Fitting a nanobody to an acidic site on an archaeal exosome subunit

An acidic protein surface poses a chemical problem. Its carboxylates and backbone carbonyls are already well served by water, so a binder must replace the hydrogen bonds it displaces while also fitting the nonpolar side chains between them. The target here, an exosome subunit from Methanococcus voltae (possibly just one domain of it), offers such a mixed surface, and the binder is a nanobody. Every structure and binding outcome described here comes from computational prediction rather than measurement.

Target sequence: MVNSIKISTIANATEDEEKVLDAISFFIPDIIDDEDVDLEITETEGCFENPINIFSAKLKNKKAKITYDYIVDMLKQNTKNVEDLKNDLDLRIEKNAIYLRFDKQKAYLNECILSEGDDTVRVLIKFKLFKPSGKEEEVKRLFLERLDSKSVF

Starting nanobody sequence: QVQLQESGGGLVQAGGSLTLSCAVSGLTVSKRGTGWFRQAPGKEREFVAAIGRLFGIKYYTDSVKGRFTISRDNAKNTVFLQMNSLKPEDTAVYYCAASPRRLRFNAPIEEKYDYWGQGTQVTVSS

Backbone model:
Amino acid sequence: MVNSIKISTIANATEDEEKVLDAISFFIPDIIDDEDVDLEITETEGCFENPINIFSAKLKNKKAKITYDYIVDMLKQNTKNVEDLKNDLDLRIEKNAIYLRFDKQKAYLNECILSEGDDTVRVLIKFKLFKPSGKEEEVKRLFLERLDSKSVF
Amino acid sequence: QVQLQESGGGLVQAGGSLTLSCAVSGLTVSKRGTGWFRQAPGKEREFVAAIGRLFGIKYYTDSVKGRFTISRDNAKNTVFLQMNSLKPEDTAVYYCAASPRRLRFNAPIEEKYDYWGQGTQVTVSS
């Protein structure tokens, strides 16, 4: 059961805020309203004391589940994404969560492409699990089942 | 019974300012992409500005960027177009429009908008 999703990216302070928000919005389905999304923009400094903004959009509970299904349905339309996930999913799981990284420029262009680069939109999916142990294996099982399931969207 | 009603048009001197309003009934503006189009005499209707449903992302045609500002008041269910530094070439009938879907970089496409107002005349004299 998906408990929450956080969609985030880091941008230089000079980056066009509207474009950054547009890249994040790509991962949120049309049926989600503004009131369902907790959007935060945090001003801070990067590793070299350069000004940066951290954009974070969080959804919870039912709206997180809907967004999870949307993101999985979107990413699996590209067979390269599916191959990459099946090869390295263990590296993307920690405790009750999956961490996905997507190419930010491709998201801006309406393409859902997993990326190992630095300029990414980060998607953090948290599962609510009732098991005392084996959480990472359960998350892996749930995600792979959803990946192999019929699209909802 | 969706209605979009524009107001605030009129005659203004070049360099002047006008604020257009689009009062909406029958739907909620915060759940729709909304925008402004304009049609000058003898020309096709063209995109001016839009405000997206999610995050309030704003889109402008190049000729108005920096001079026009679109905004939304969700409590009043109203969309606004603040027009500053008006030029004679801004003379047109301005139409408010609403889309059932979120607008992105396809905001200039008229076919994305299902509901239209009657229009309000803006005339900019030299």

Residues are numbered sequentially along each chain, without an antibody numbering scheme. The site centres on a target helix carrying Glu18, Leu21, Asp22, Ser25 and Phe26, followed by a loop carrying Ile28, Asp30 and Asp33. The nanobody meets it with Lys31 of CDR1, a mostly hydrophobic stretch of CDR2, and Arg102 and Arg104 of CDR3. Each step mutates the running best, initially the starting nanobody, and is compared with it. Mutations come in groups, so their individual effects can only be inferred.

The first step puts lysine in place of Arg101 and histidine in place of Phe105, both in CDR3, and predicted binding is improved. Position 101 only grazes the target's Asp30 with either side chain. Phe105 hardly reaches the target's Asp22 and Tyr108, whereas histidine hydrogen-bonds to Asp22 and to the backbone of Tyr108, and rests against that tyrosine. A ring with polar nitrogens probably suits this polar spot better than a hydrocarbon ring. Both mutations enter the running best.

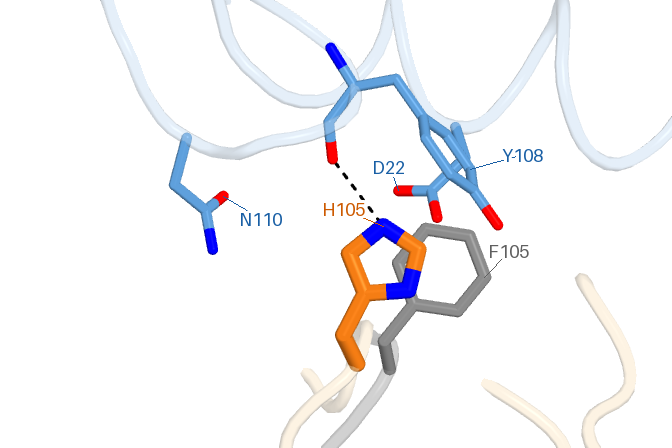
Histidine (new side chain, orange) in place of Phe105 (old side chain, gray), with the target's Asp22, Tyr108 and Asn110 in blue. In every panel, a dashed line is a polar contact in that particular model; the discussion ignores those that don't recur across predictions.

The next step places arginine at Lys101, lysine at Arg102 and proline at His105. Predicted binding is greatly reduced, and no reliable complex emerges. In the running best, Arg102 forms a salt bridge with the target's Asp30 and hydrogen-bonds to the backbone of Ser25 and Ile28. Lysine keeps that positive charge, but proline cannot supply the hydrogen bonds of His105 and also constrains the loop. Without a dependable structure, the cause stays uncertain.

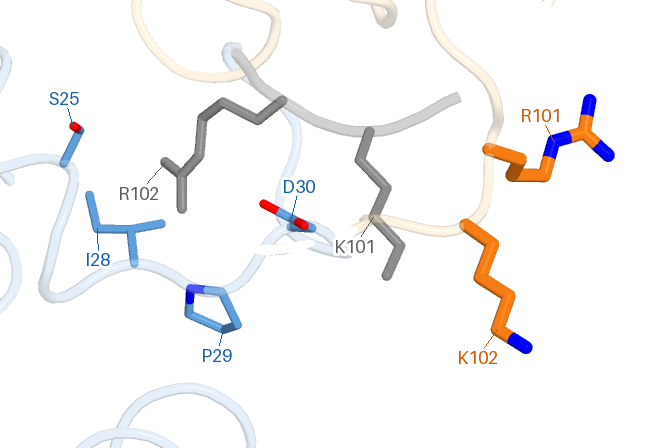
Lysine in place of Arg102 and arginine in place of Lys101, laid onto the earlier design's pose, with the target's Ser25, Ile28, Pro29 and Asp30.

With proline in place of Leu54 and lysine in place of Tyr59, both in CDR2, the modelled interface deteriorates sharply, leaving no trustworthy binding arrangement. Leu54 normally lies against the target's Ser25, Ile28 and Asp34, while Tyr59 just brushes Asp22. Proline lacks leucine's reach and may distort the loop beside the nanobody's Phe55.

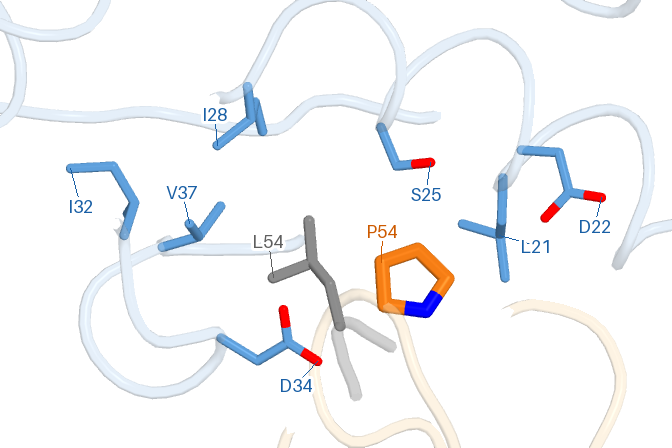
Proline in place of Leu54, with target residues including Ser25, Ile28 and Asp34.

Leucine in place of Arg32 in CDR1, together with lysine in place of Arg53 in CDR2, gives improved predicted binding. Neither residue at position 32 holds a steady contact with the target. Lys53 keeps the hydrogen bond to the backbone of the target's Asp30 but loses the one to Ile32 and the salt bridge to Asp33. Nearby, the nanobody's Arg102 gains packing against the target's Ile28. These contacts do not clearly explain the gain. Both mutations are carried forward.

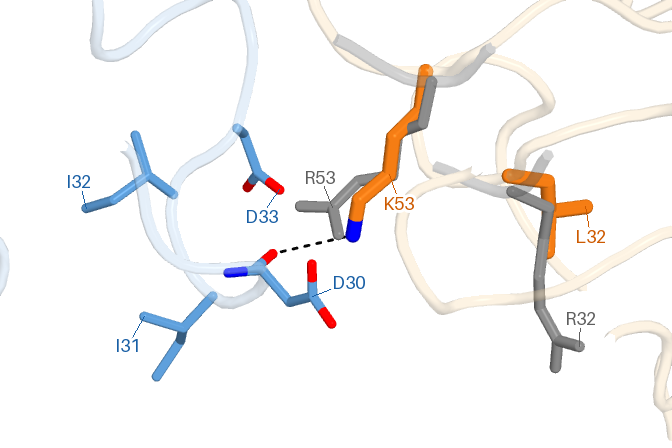
Lysine in place of Arg53 and leucine in place of Arg32, with the target's Asp30, Ile31, Ile32 and Asp33.

The following step tries valine in place of Leu54 and isoleucine in place of Tyr59, and predicted binding is strongly reduced. Valine gives up leucine's packing against the target's Ser25 and Ile28 and only skims Ile32 and Asp34, while Ile59 loses even the light contact with Asp22. The nanobody's Lys53 recovers its salt bridge, but the shorter side chain at 54 probably leaves too much space unfilled.

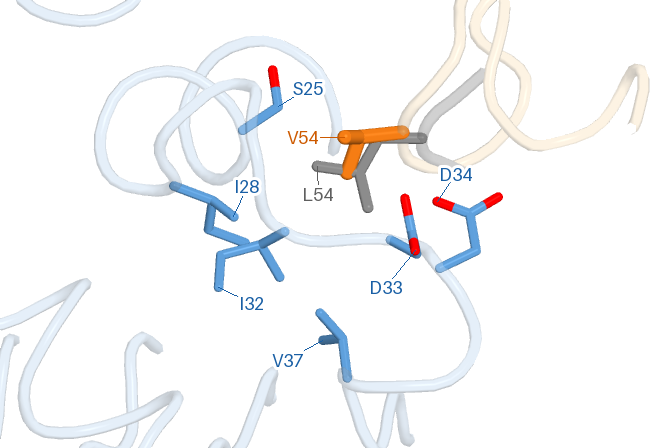
Valine in place of Leu54, with target residues including Ser25, Ile28, Ile32 and Asp34.

Leucines then replace both Arg104 and His105. Predicted binding is severely reduced, and the nanobody finds no convincing position on the target. Arg104 had formed a salt bridge with the target's Asp22, packed against Phe26, and hydrogen-bonded to Asn110 and the backbone of Asp22 and Ala107. Leucine side chains can make none of the polar contacts of arginine or histidine, which plausibly leaves this part of CDR3 without an anchor.

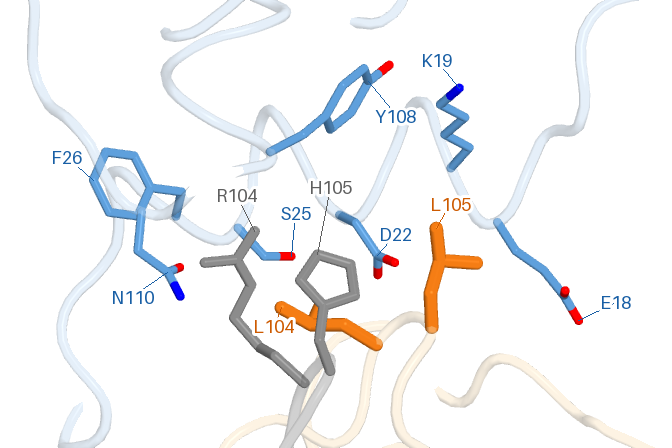
Leucines in place of Arg104 and His105, with target residues including Asp22, Phe26, Tyr108 and Asn110.

When leucine stands in place of Phe55 and tyrosine in place of Ile57, the modelled interface deteriorates badly and no dependable complex remains. Phe55 occupies the main hydrophobic patch, touching the target's Leu21, Ser25, Ile28, Val37 and Leu39, while Ile57 lies along Glu18, Leu21 and Asp22. Leucine may be too small for the patch, and tyrosine may fit poorly against the helix.

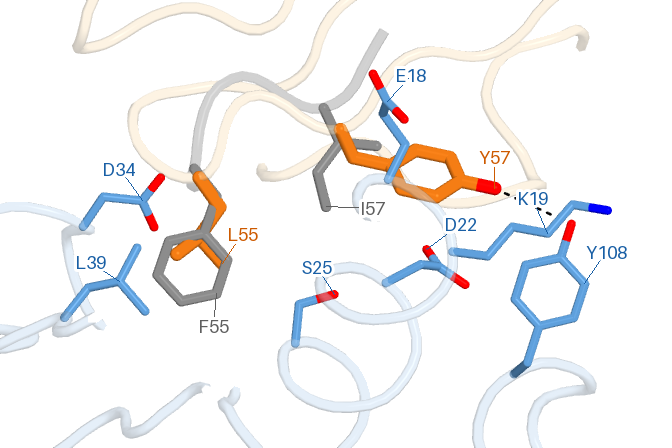
Leucine in place of Phe55 and tyrosine in place of Ile57, with target residues including Glu18, Asp22, Asp34 and Leu39.

Serine in place of Tyr59 and tyrosine in place of Arg102 leave predicted binding much reduced, with no credible docking. Tyr59 had only a marginal contact with the target's Asp22, but Arg102 donated hydrogen bonds to the backbone of Ser25, Ile28 and Pro29. A neutral, rigid tyrosine probably cannot serve that cluster of carbonyls as a flexible cation does.

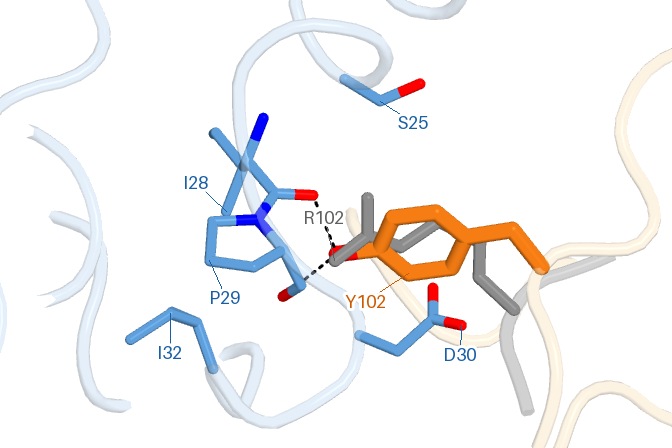
Tyrosine in place of Arg102, with the target's Ser25, Ile28, Pro29, Asp30 and Ile32.

The next step puts proline in place of Thr28 in CDR1 and lysine in place of Arg102. Predicted binding is greatly improved. Lys102 hydrogen-bonds to the backbone of the target's Ser25, Phe26 and Ile28 and to Tyr70, giving up the bond to Pro29. Carbonyls at the end of a helix lack their usual partners, and lysine's compact ammonium group seems well suited to capping them. The nanobody's Lys53 also regains its bonds to the target's Ile32 and Asp33, and Leu54 shifts from Ser25 to Asp33.

Pro28 has no steady target contact, though it could help by stiffening CDR1. Both mutations join the running best. The earlier loss with Lys102 therefore probably arose from its companions, with Pro105 the likelier cause.

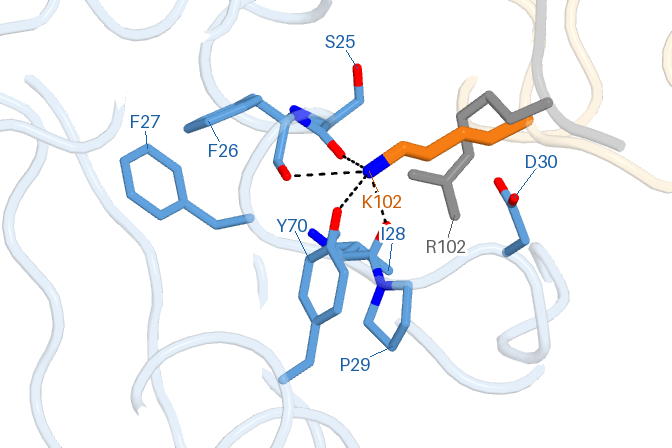
Lysine in place of Arg102, with target residues including Ser25, Phe26, Ile28 and Tyr70.

With arginine in place of Leu54 and serine in place of Arg104, the modelled interface deteriorates markedly. Arg54 gains a salt bridge with the target's Asp34 and hydrogen bonds to the backbone of Pro29 and Ile32, but the nanobody's Lys53 loses its bonds to Ile32 and Asp33. Ser104 keeps only the hydrogen bond to the target's Asn110 from arginine's broad network. The new polar contacts apparently cannot pay for those surrendered.

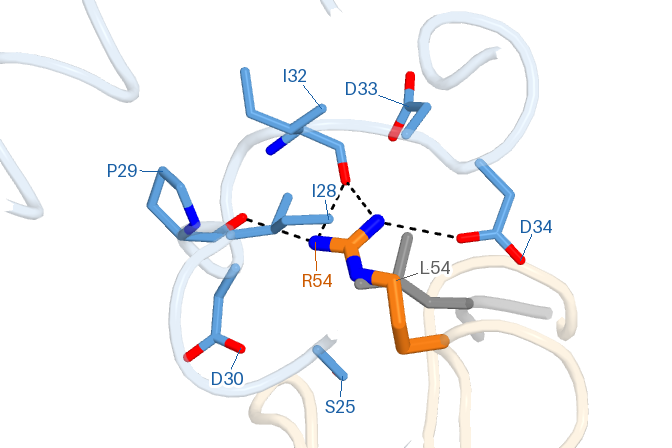
Arginine in place of Leu54, with target residues including Pro29, Ile32, Asp33 and Asp34.

Tyrosine in place of Leu54 is next paired with isoleucine in place of Phe55. Predicted binding is sharply reduced, and the complex cannot be modelled with confidence. Both original residues pack against the target's Ile28, with Phe55 extending to Leu21, Ile24, Val37 and Leu39. Moving the aromatic ring one position along keeps the overall chemistry similar but changes the shape, which this patch appears to care about.

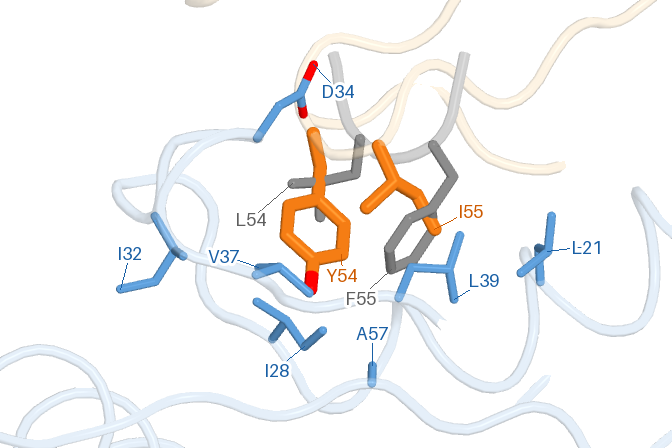
Isoleucine in place of Phe55 and tyrosine in place of Leu54, with target residues including Leu21, Ile28, Val37 and Leu39.

Another step brings isoleucine in place of Tyr59 and phenylalanine in place of Arg104, and predicted binding is heavily reduced. In the running best, Tyr59 now hydrogen-bonds to the target's Asp22, which isoleucine cannot do. Phe104 lies against the target's Asp22 and Ser25 but makes no salt bridge or hydrogen bonds. Bulk alone seems a poor substitute for polar partners around this carboxylate.

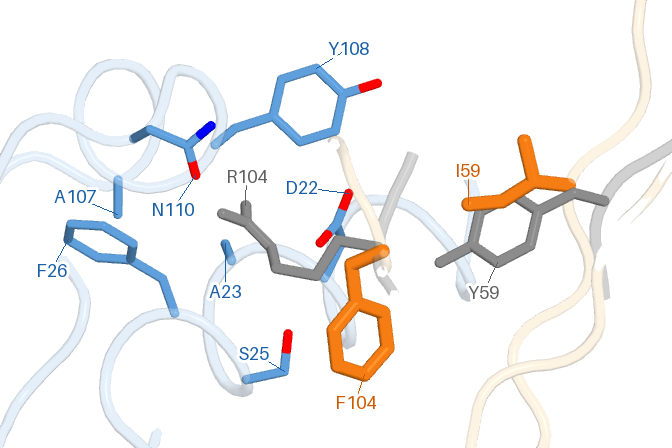
Phenylalanine in place of Arg104 and isoleucine in place of Tyr59, with target residues including Asp22, Ser25, Phe26 and Asn110.

Histidine in place of Tyr59, proline in place of Lys102 and glutamine in place of Arg104 together make the modelled interface deteriorate severely. His59 scarcely reaches the target's Asp22, and Pro102 merely touches Asp30, leaving the helix end uncapped. Gln104 hydrogen-bonds to the target's Ser25 but loses the salt bridge and the links to Ala107, Tyr108 and Asn110. Removing both cations probably accounts for much of the loss.

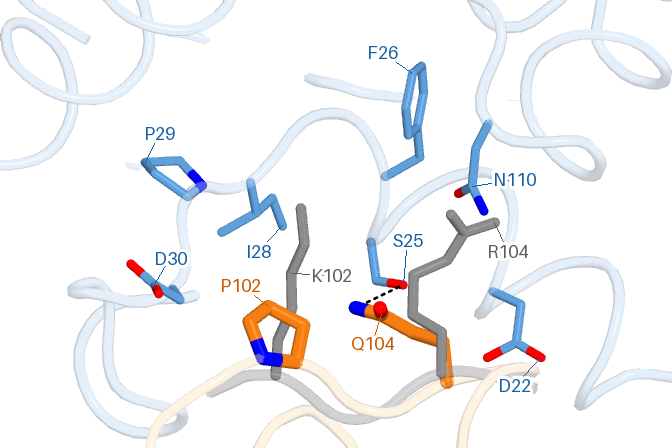
Glutamine in place of Arg104 and proline in place of Lys102, with target residues including Asp22, Ser25, Phe26 and Asp30.

For glutamine in place of Lys31, leucine in place of Ile57 and leucine in place of His105, predicted binding is reduced. Gln31 still touches the target's Asp33 but cannot form a salt bridge, and Leu57 keeps Glu18 and Leu21 while losing Asp22. Leu105 retains a backbone hydrogen bond to the target's Asp22 and touches Lys19, but lets go of Tyr108. The loss is milder than when Leu105 accompanied Leu104, which hints that Arg104 matters more than His105.

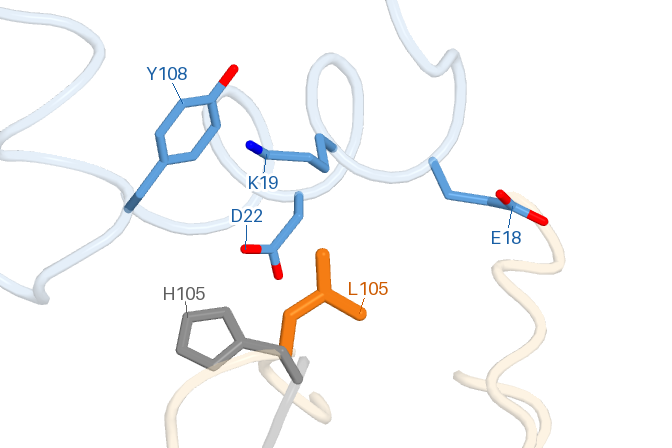
Leucine in place of His105, with the target's Glu18, Lys19, Asp22 and Tyr108.

Isoleucine in place of Arg104 with asparagine in place of His105 leaves predicted binding greatly reduced. Ile104 preserves the packing against the target's Asp22 and Phe26, and Asn105 hydrogen-bonds to Asn110 and the backbone of Tyr108. Neither forms a polar bond with Asp22, however, which again suggests that this aspartate needs its charged partner.

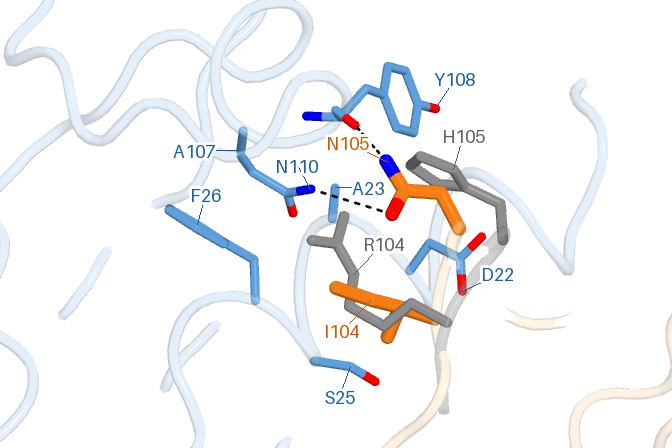
Isoleucine in place of Arg104 and asparagine in place of His105, with target residues including Asp22, Phe26, Tyr108 and Asn110.

A further step places arginine at both Lys31 and Lys53, and phenylalanine at Leu54. The modelled interface deteriorates substantially. Arg31 keeps the salt bridge with the target's Asp33 but not the packing, while Arg53 keeps the backbone hydrogen bonds but not the salt bridge. Phe54 trades the target's Asp33 for Ile32. The larger side chains may loosen the fit around Asp33, although these modest changes only partly explain so large a loss.

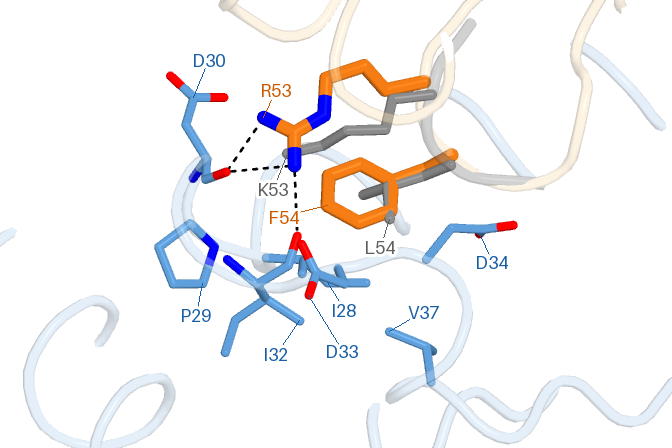
Phenylalanine in place of Leu54 and arginine in place of Lys53, with target residues including Ile28, Ile32, Asp33 and Asp34.

With arginine in place of Leu54 and tyrosine in place of Ile57, predicted binding is strongly reduced. Arg54 again bonds to the target's Asp34 and the backbone of Pro29 and Ile32, and the nanobody's Lys53 again loses Ile32 and Asp33, suggesting that the two cations compete. Tyr57 touches the target's Glu18 and Asp22 but loses the hydrophobic contact with Leu21. Arg104 is intact here, so its removal need not have been the only problem in the earlier Arg54 variant.

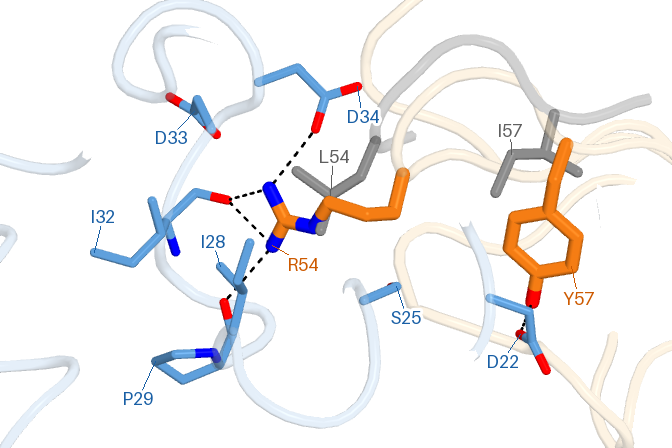
Arginine in place of Leu54 and tyrosine in place of Ile57, with target residues including Asp22, Ile32, Asp33 and Asp34.

Serine in place of Gly52, methionine in place of Ile57 and leucine in place of Lys112 are then combined, and predicted binding is improved. Positions 52 in CDR2 and 112 in CDR3 have no steady target contact before or after. Met57 packs against the target's Leu21 and Asp22 and releases Glu18. Its flexible chain may settle better along the helix, or the other mutations may steady the loops, but the contacts do not decide the matter. All three are kept.

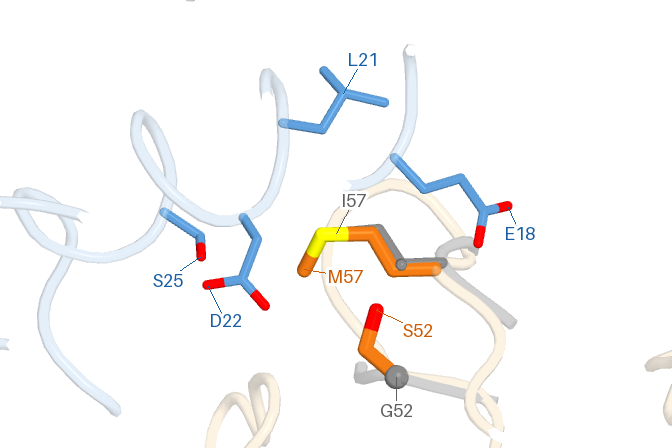
Methionine in place of Ile57 and serine in place of Gly52, with the target's Glu18, Leu21, Asp22 and Ser25.

This design is the best overall, with a confidently modelled interface and predicted binding greatly improved over the start. It carries Pro28, Leu32, Ser52, Lys53, Met57, Lys101, Lys102, His105 and Leu112.

Final nanobody sequence: QVQLQESGGGLVQAGGSLTLSCAVSGLPVSKLGTGWFRQAPGKEREFVAAISKLFGMKYYTDSVKGRFTISRDNAKNTVFLQMNSLKPEDTAVYYCAASPKKLRHNAPIEELYDYWGQGTQVTVSS

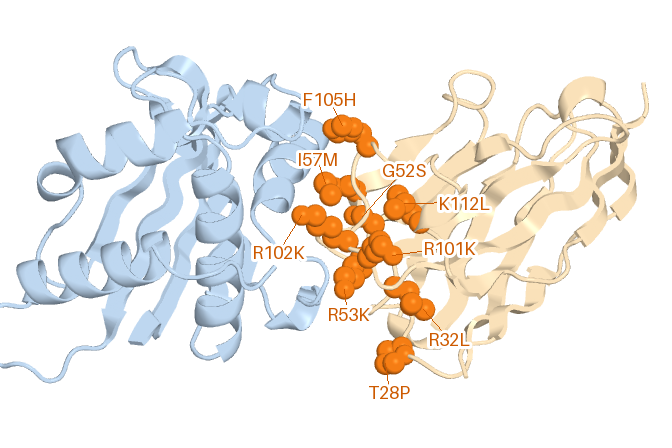
The whole final complex, with the target in pale blue, the nanobody in pale orange and the side chains that differ from the start as orange spheres.

For this target, the predictions favor a closely fitted hydrophobic CDR2 flanked by well-placed cations. The binder's Phe55 covers the target's Leu21, Ile24, Ile28, Val37 and Leu39, with Leu54 beside it and a nonpolar residue such as Met57 reaching Leu21. In CDR3, Lys102 caps the target's helix, while Arg104 ties Asp22 to the segment from Ala107 to Asn110, supported by the polar ring of His105. The binder's Lys31 and Lys53 pair with the target's Asp33, and Tyr59 donates a hydrogen bond to Asp22.

The predictions disfavor neutral side chains at binder positions 102 and 104, smaller aliphatic ones at 55, tyrosine at 57, and proline at 54, 102 or 105. Every variant that replaces Leu54 or Tyr59 also fares much worse, though always alongside other mutations. Even on this acidic surface, an added positive charge is not favored where it costs a neighbor its contacts.